Interviewer: We start from an 83-residue minibinder against the bacterial Death on curing protein, or Doc toxin.

Target: MPSIELHPDIYHEVSEAYRWYESKTTGLGEDFLNELESAFALIVELPDTWPVLSNSFRRYLLKRFPYGIIYKINKDQIFIVAVMHLSREPYYWRNRA

Starting design: QKKKTRSELIREAKLKLKILVAIYSQILIIAERMAASASGGGDDDYDEYDEEEEEEFIEQLEKNFEPLVNELVEIIEELKKLQ

Predicted structure:
């Protein structure tokens, strides 16, 4: 079973998203976290399934929220590079890998 | 050497079905983003650039779909053998 590792900047990205959604509607931040956790589980289960962006990086889109998970597979490890709001400049995360 | 039990096969079938639904959902999300960009996103050089990339993502998802269906069919056939 592959291990999952998150880039440190993701904790800030997720925390900011959580607080923003929670400030709009009580419980919406929890909905965001729940969908994010479900997405991580799907990525871990079949990491090669989701589209390749460039060079080995892949993107998984959340359904209810305009966010994508950017990750790569390195041997038996899944490295989550970004939890990216889709309005942000593409590839802002490329220095994290 | 252990053979898969009926409950293990059912669990595997449920997981593969969940992933097939997720692949379909990813395709729909991308298609809706493309439709929204075309109809209301305004101005507009970016629509063409994004569209080619998003079409490629759909193609990748479609290529992954058939092998998973085949795996699910194999699990179902194995379940039939167990009664």

How does it sit?

Designer: Two helices lie across a site made largely of target loops. On the first, Ile19, Ala22, Ile23 and Gln26 gather around the target's Trp50. On the second, Phe57, Gln60 and Leu61 meet the target's Pro51, and Glu54 forms a salt bridge with its Arg59. All the structures and effects we discuss are computed predictions, judged at the interface, and none is measured. The best design so far serves as the template for each mutant.

Interviewer: Is the R33K and F57Y mutant an improvement over the starting template?

Designer: No, it's a large predicted step backward. In the template, Arg33 touches the target's Leu86 near the like-charged Arg59, while Phe57 rests on the target's Pro51, Leu53 and Arg59. Tyrosine's added hydroxyl may fit poorly there, but the mutant has no reliable pose, and neither edit can be singled out.

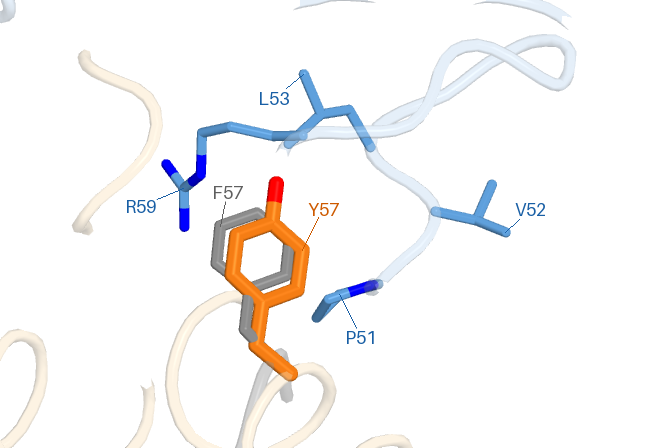
F57Y beside target Pro51, Val52, Leu53 and Arg59, with the old side chain gray, the new one orange and target residues blue. These views use one predicted model apiece and draw its polar contacts as dashes; a bond that most other predictions lack is treated as absent in the text.

Interviewer: Is it true that Q60L would leave binding unaffected?

Designer: No, predicted binding drops sharply. The binder's Gln60 lies against the target's Pro51 and Val52 and hydrogen-bonds to the Val52 backbone. Leucine's side chain cannot make that bond, which may be why no convincing pose emerges.

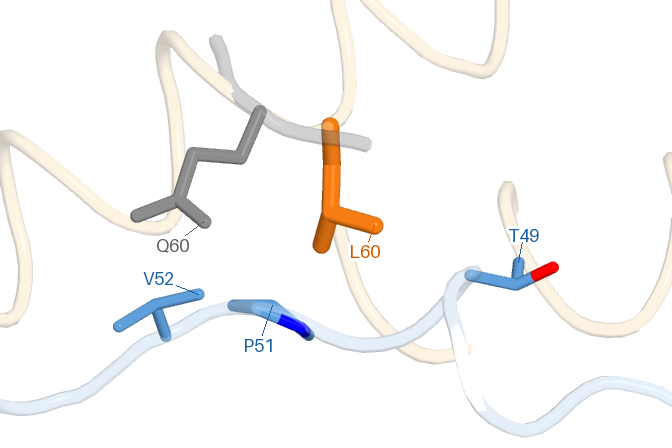
Q60L with target Thr49, Pro51 and Val52.

Interviewer: Does Q26E enhance binding?

Designer: No, it reduces predicted binding. The binder's Gln26 nestles against the target's Trp50, Tyr60 and Leu61, hydrogen-bonding to the Leu61 backbone. Glutamate has a similar shape but loses the amide donor and brings charge among hydrophobic groups. That is a plausible cost, though the mutant's pose is uncertain.

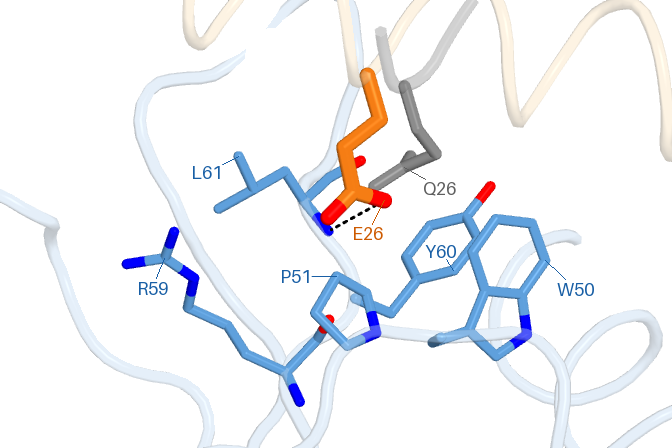
Q26E with target Trp50, Tyr60 and Leu61.

Interviewer: Would you expect I23L with N64R to destabilise the complex?

Designer: Yes, it is likely destabilised. Leu23 keeps isoleucine's partners, the target's Thr49 and Trp50. Arg64 still hydrogen-bonds to Thr49, but loses asparagine's backbone bond and close packing there. The binder's Glu48 also gains contact with the target's Pro90. The lost backbone bond may matter, but the edits aren't separated.

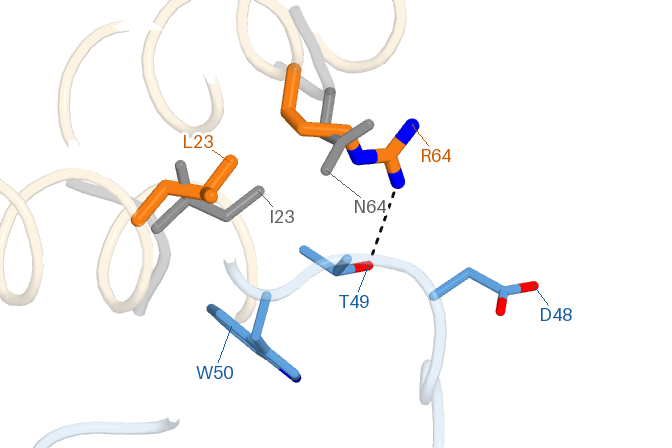
I23L and N64R with target Asp48, Thr49 and Trp50.

Interviewer: Does L15I with E48Y confer improved recognition of the target?

Designer: Yes, predicted recognition improves, and this mutant becomes the template. Ile15 touches the target's Glu45, as leucine does. In the binder's loop, Glu48 has no steady partner, whereas Tyr48 lies against the target's Glu89 and Pro90. Aromatic rings pack well on proline, making that an attractive explanation, though L15I may contribute.

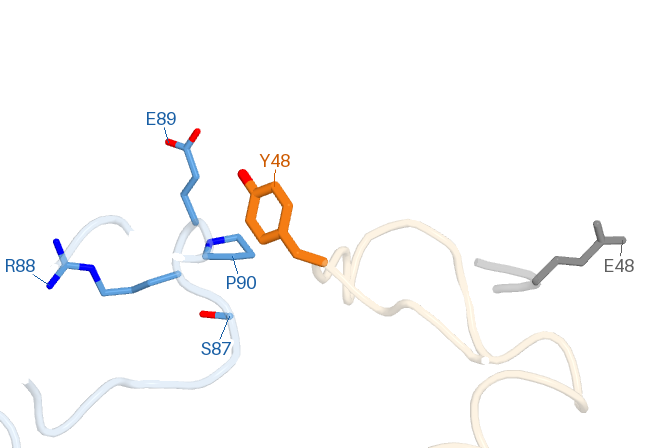
E48Y with target Arg88, Glu89 and Pro90, the old binder laid onto the new pose.

Interviewer: Is I19L an improvement over this template?

Designer: No, it's a predicted step backward. The binder's Ile19 contacts the target's Leu46 and Trp50, while leucine keeps only Leu46. The binder's Ala22 picks up the target's Leu42. Since the two side chains are the same size, I suspect leucine's shape sits less comfortably here.

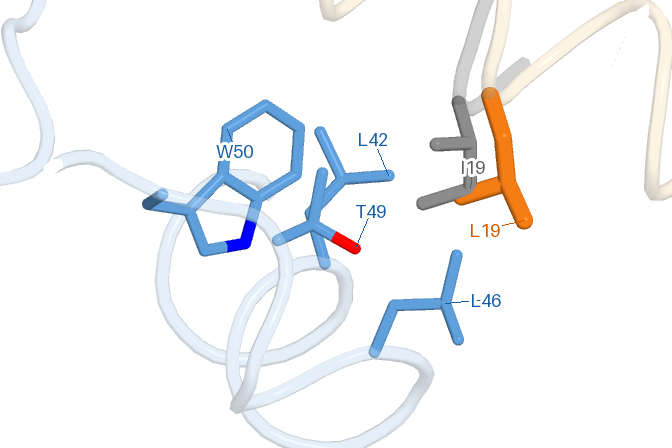
I19L with target Leu42, Leu46 and Trp50.

Interviewer: Would F57A leave binding unaffected?

Designer: No, predicted binding rises, so the edit joins the template. Alanine keeps the target's Pro51 but gives up the ring's contacts with Leu53 and Arg59, and the binder's Glu53 now reaches that Leu53. Removing bulk may let the helix settle better, so a side chain with many partners can still be a hindrance.

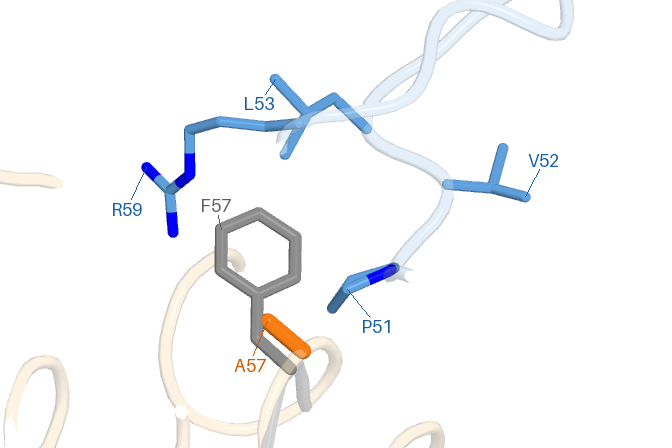
F57A with target Pro51, Leu53 and Arg59.

Interviewer: Does the Q26F and N64G mutant enhance binding?

Designer: No, it greatly reduces predicted binding, leaving no trustworthy pose. The edits remove side chains that hydrogen-bond to the target backbone, at Leu61 and Thr49 respectively. Phenylalanine also adds bulk, and glycine tends to loosen helices. Either edit could be responsible.

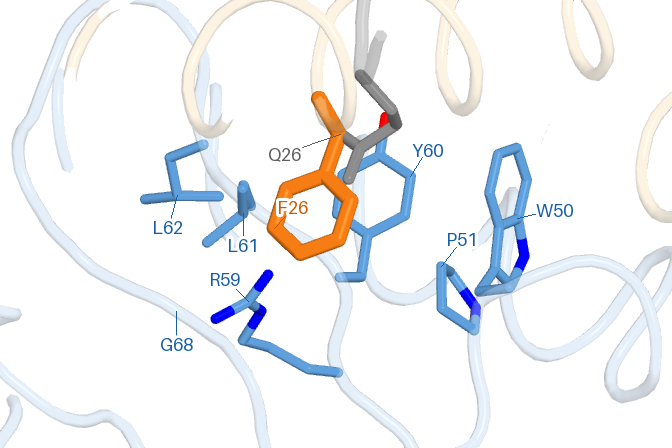
Q26F with target Trp50, Tyr60 and Leu61, the mutant laid onto the template's pose.

Interviewer: Would you expect A57I to destabilise the complex?

Designer: Yes, it is likely destabilised. Isoleucine keeps the target's Pro51 and reaches its Leu53, but the binder's Glu53 loses that Leu53, and its Ile19 loses the target's Glu45. As with phenylalanine, the larger side chain seems to obstruct better packing elsewhere.

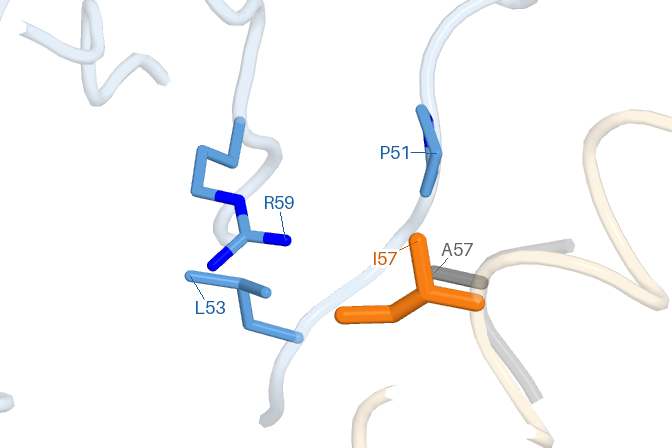
A57I with target Pro51, Leu53 and Arg59.

Interviewer: Does I19Y with Q26H improve recognition?

Designer: No, predicted recognition is about the same, and the template stays. His26 preserves glutamine's packing and its bond to the target's Leu61 backbone. Tyr19 trades the target's Trp50 for Leu42 and a hydrogen bond to Glu45. The binder's Lys18 gains a salt bridge to that Glu45, while its Ile15 loses Glu45 and its Ala22 loses Trp50. Gains and losses may cancel.

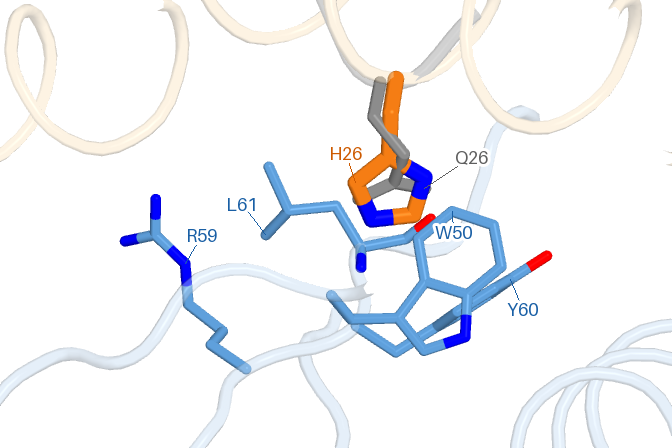
Q26H with target Trp50, Tyr60 and Leu61.

Interviewer: Is D45E an improvement?

Designer: No, it's predicted to be on par, so it isn't kept. This binder loop position has no steady target contact with either side chain, and the charge is unchanged.

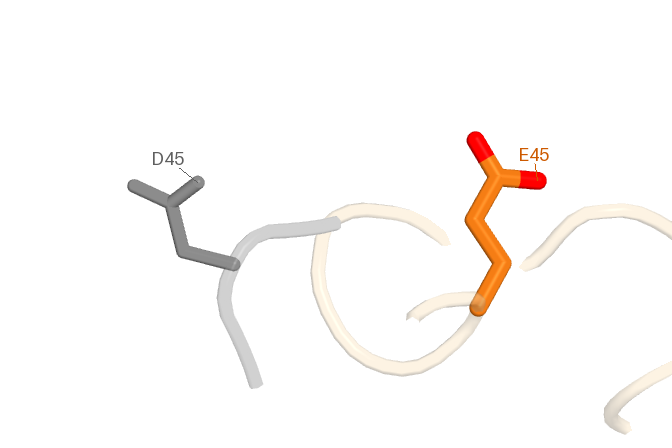
D45E, the old binder laid onto the new pose, with no target residue close enough to draw.

Interviewer: Is it true that I19G would leave binding unaffected?

Designer: No, predicted binding rises, and Gly19 enters the template. Isoleucine contacts the target's Glu45, Leu46 and Trp50, while glycine only grazes that area. Its neighbours gain, though: the binder's Arg11 forms a salt bridge with Glu45, Ile15 reaches Leu46, and Ala22 reaches the target's Tyr60. I infer that the helix seats better without a side chain here, whereas leucine and tyrosine merely rearrange the bulk.

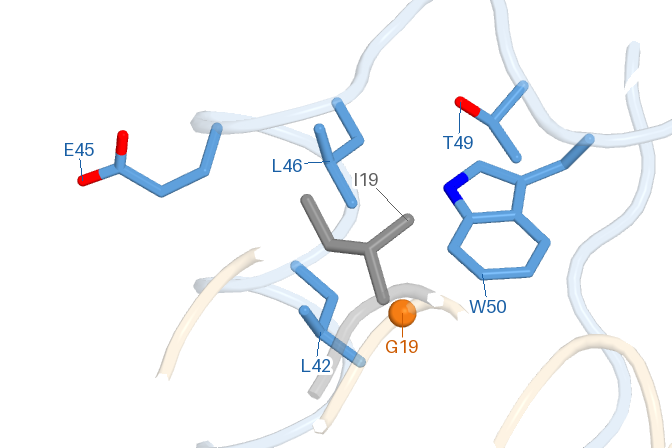
I19G with target Leu42, Glu45, Leu46 and Trp50.

Interviewer: Does A22T enhance binding?

Designer: No, predicted binding is essentially unaltered, so alanine stays. Threonine keeps the target's Trp50 and Tyr60 and adds Leu42, while the binder's Ile29 loses the target's Lys63. There seems to be room for a little extra size, without any benefit.

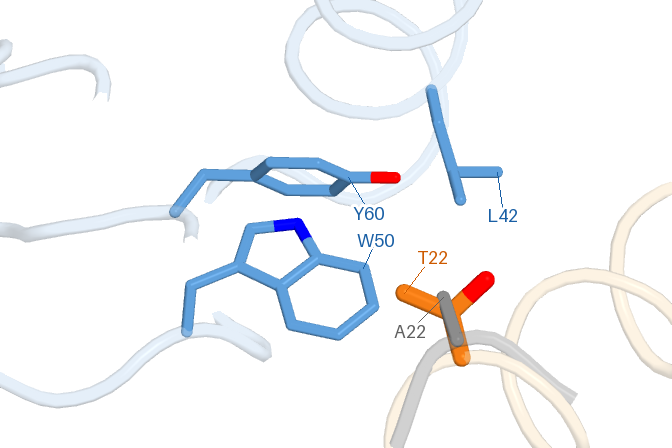
A22T with target Leu42, Trp50 and Tyr60.

Interviewer: Would you expect G41P to destabilise the complex?

Designer: No, stability likely stays the same, and the template is unchanged. Proline can stiffen a loop, but neither it nor glycine makes lasting target contact at this binder position.

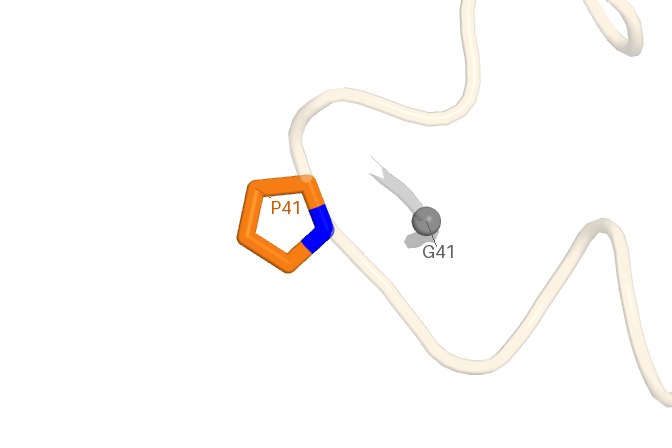
G41P, the old binder laid onto the new pose, with no target residue near enough to show.

Interviewer: Does K16Y with I75T improve recognition?

Designer: No, predicted recognition is unaffected, and neither edit is kept. Tyr16 rests on the target's Leu46, which lysine only brushes, but the binder's Ile29 loses the target's Lys63. Binder position 75 stays off the interface. The added aromatic contact brings no evident net gain.

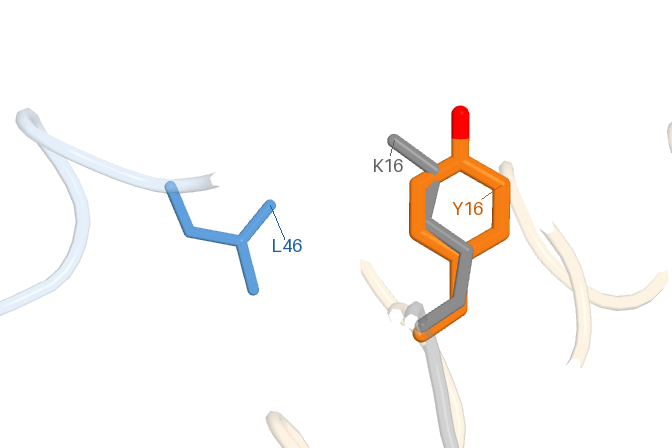
K16Y with target Leu46.

Interviewer: Is the E54I and Q60I mutant an improvement?

Designer: No, it's a predicted step backward. Ile54 loses the salt bridge to the target's Arg59. Ile60 still touches the target's Pro51 and Val52 but cannot bond to the backbone. Elsewhere, the binder's Gln26 loses Tyr60, its Arg33 loses Leu86, and its Tyr48 swaps Glu89 for Leu86. The result echoes Q60L, though the missing salt bridge may share the blame.

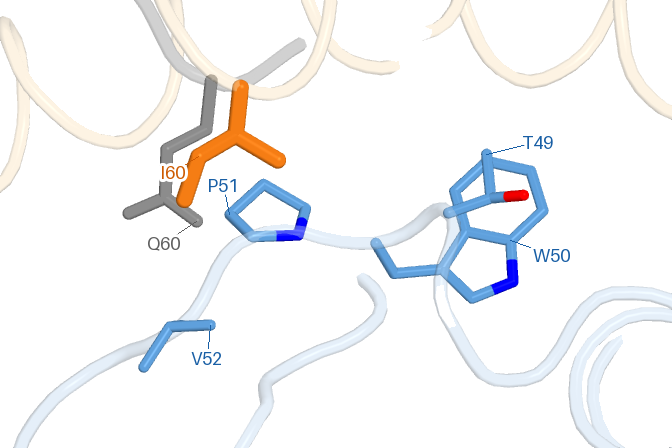
Q60I with target Trp50, Pro51 and Val52.

Interviewer: Would E56N leave binding unaffected?

Designer: Yes, predicted binding is essentially unaffected, so the template stands. The binder's Glu56 has no steady partner, and asparagine only skims the target's Val52. Charge appears to matter little at this rim position.

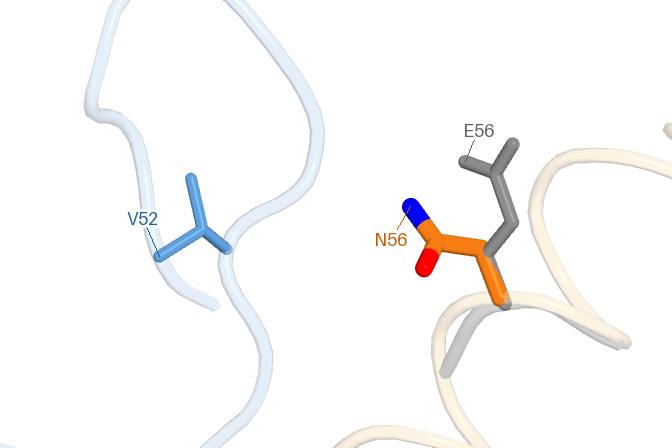
E56N with target Val52.

Interviewer: Does A22L with Q26T enhance binding?

Designer: No, it reduces predicted binding. Leu22 keeps the target's Trp50 and trades Tyr60 for Leu42 and Lys63. The shorter Thr26 loses Trp50, Tyr60 and the bond to the target's Leu61 backbone, bonding to Lys63 instead. The binder's Glu53 gains the target's Tyr91, but its Ile23 and Leu61 both lose Trp50. Either edit may be disrupting the cluster around that tryptophan.

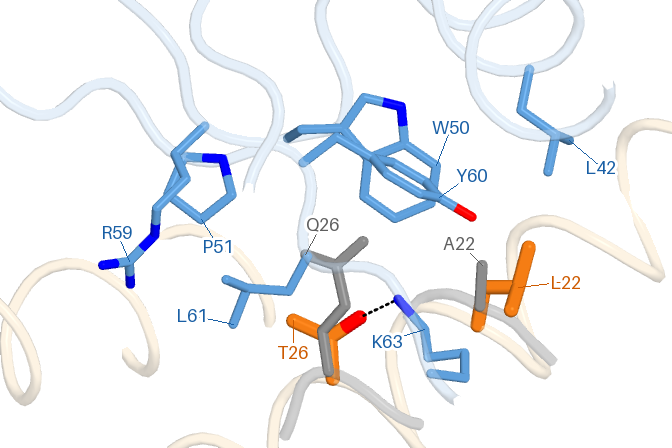
A22L and Q26T with target Leu42, Trp50, Tyr60, Leu61 and Lys63.

Interviewer: Would you expect N64S to destabilise the complex?

Designer: No, stability likely stays the same, and asparagine is retained. Serine gives up the packing against the target's Thr49 but keeps the hydrogen bond to its backbone. That suggests the bond is what counts, which also fits the poorer mutants containing arginine or glycine here.

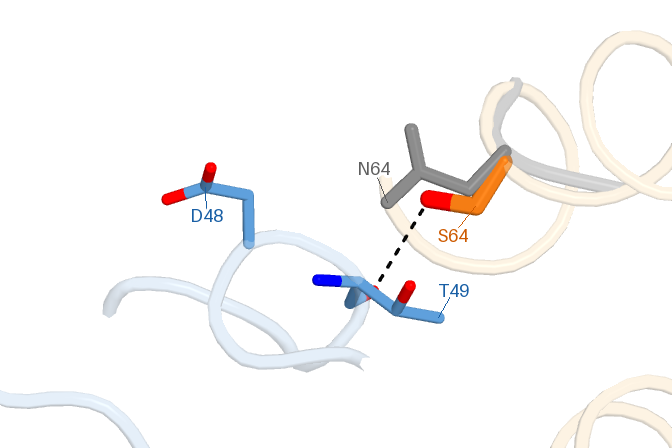
N64S with target Asp48 and Thr49.

Interviewer: Which design comes out best overall?

Designer: The template carrying L15I, E48Y, F57A and I19G. It is predicted to bind far better than the starting design, with a confidently modelled interface.

Final design: QKKKTRSELIREAKIKLKGLVAIYSQILIIAERMAASASGGGDDDYDYYDEEEEEEAIEQLEKNFEPLVNELVEIIEELKKLQ

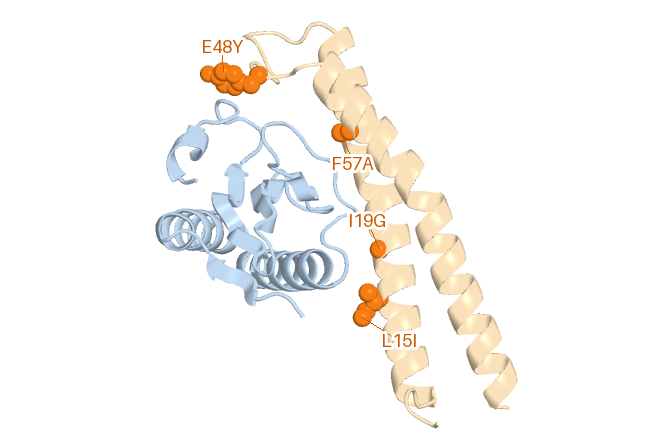
The whole final complex, with the target pale blue, the binder pale orange and side chains that differ from the start as orange spheres.

Interviewer: What does this target want from a binder?

Designer: The predictions favor a hydrophobic core around the target's Trp50 and Pro51, formed by the binder's Ala22, Ile23, Ala57 and Leu61 and extended by Ile29 and Ile30 on the target's Leu61. They also favor polar side chains that reach the target's backbone: glutamine, or perhaps histidine, at binder position 26 for Leu61, glutamine at 60 for Val52, and asparagine or serine at 64 for Thr49.

Small residues do best at binder positions 19 and 57, apparently by letting their neighbours engage. At the edges, the favored design pairs Arg11 with the target's Glu45 and Glu54 with its Arg59, and lays Tyr48 against the target's Arg88, Glu89 and Pro90, although that tyrosine's benefit isn't separated from L15I.

The predictions argue against charge at 26, hydrophobic replacements for the backbone-bonding residues, and restoring bulk at 57 or leucine-like side chains at 19. Edits to loop positions that never reach the target offer little.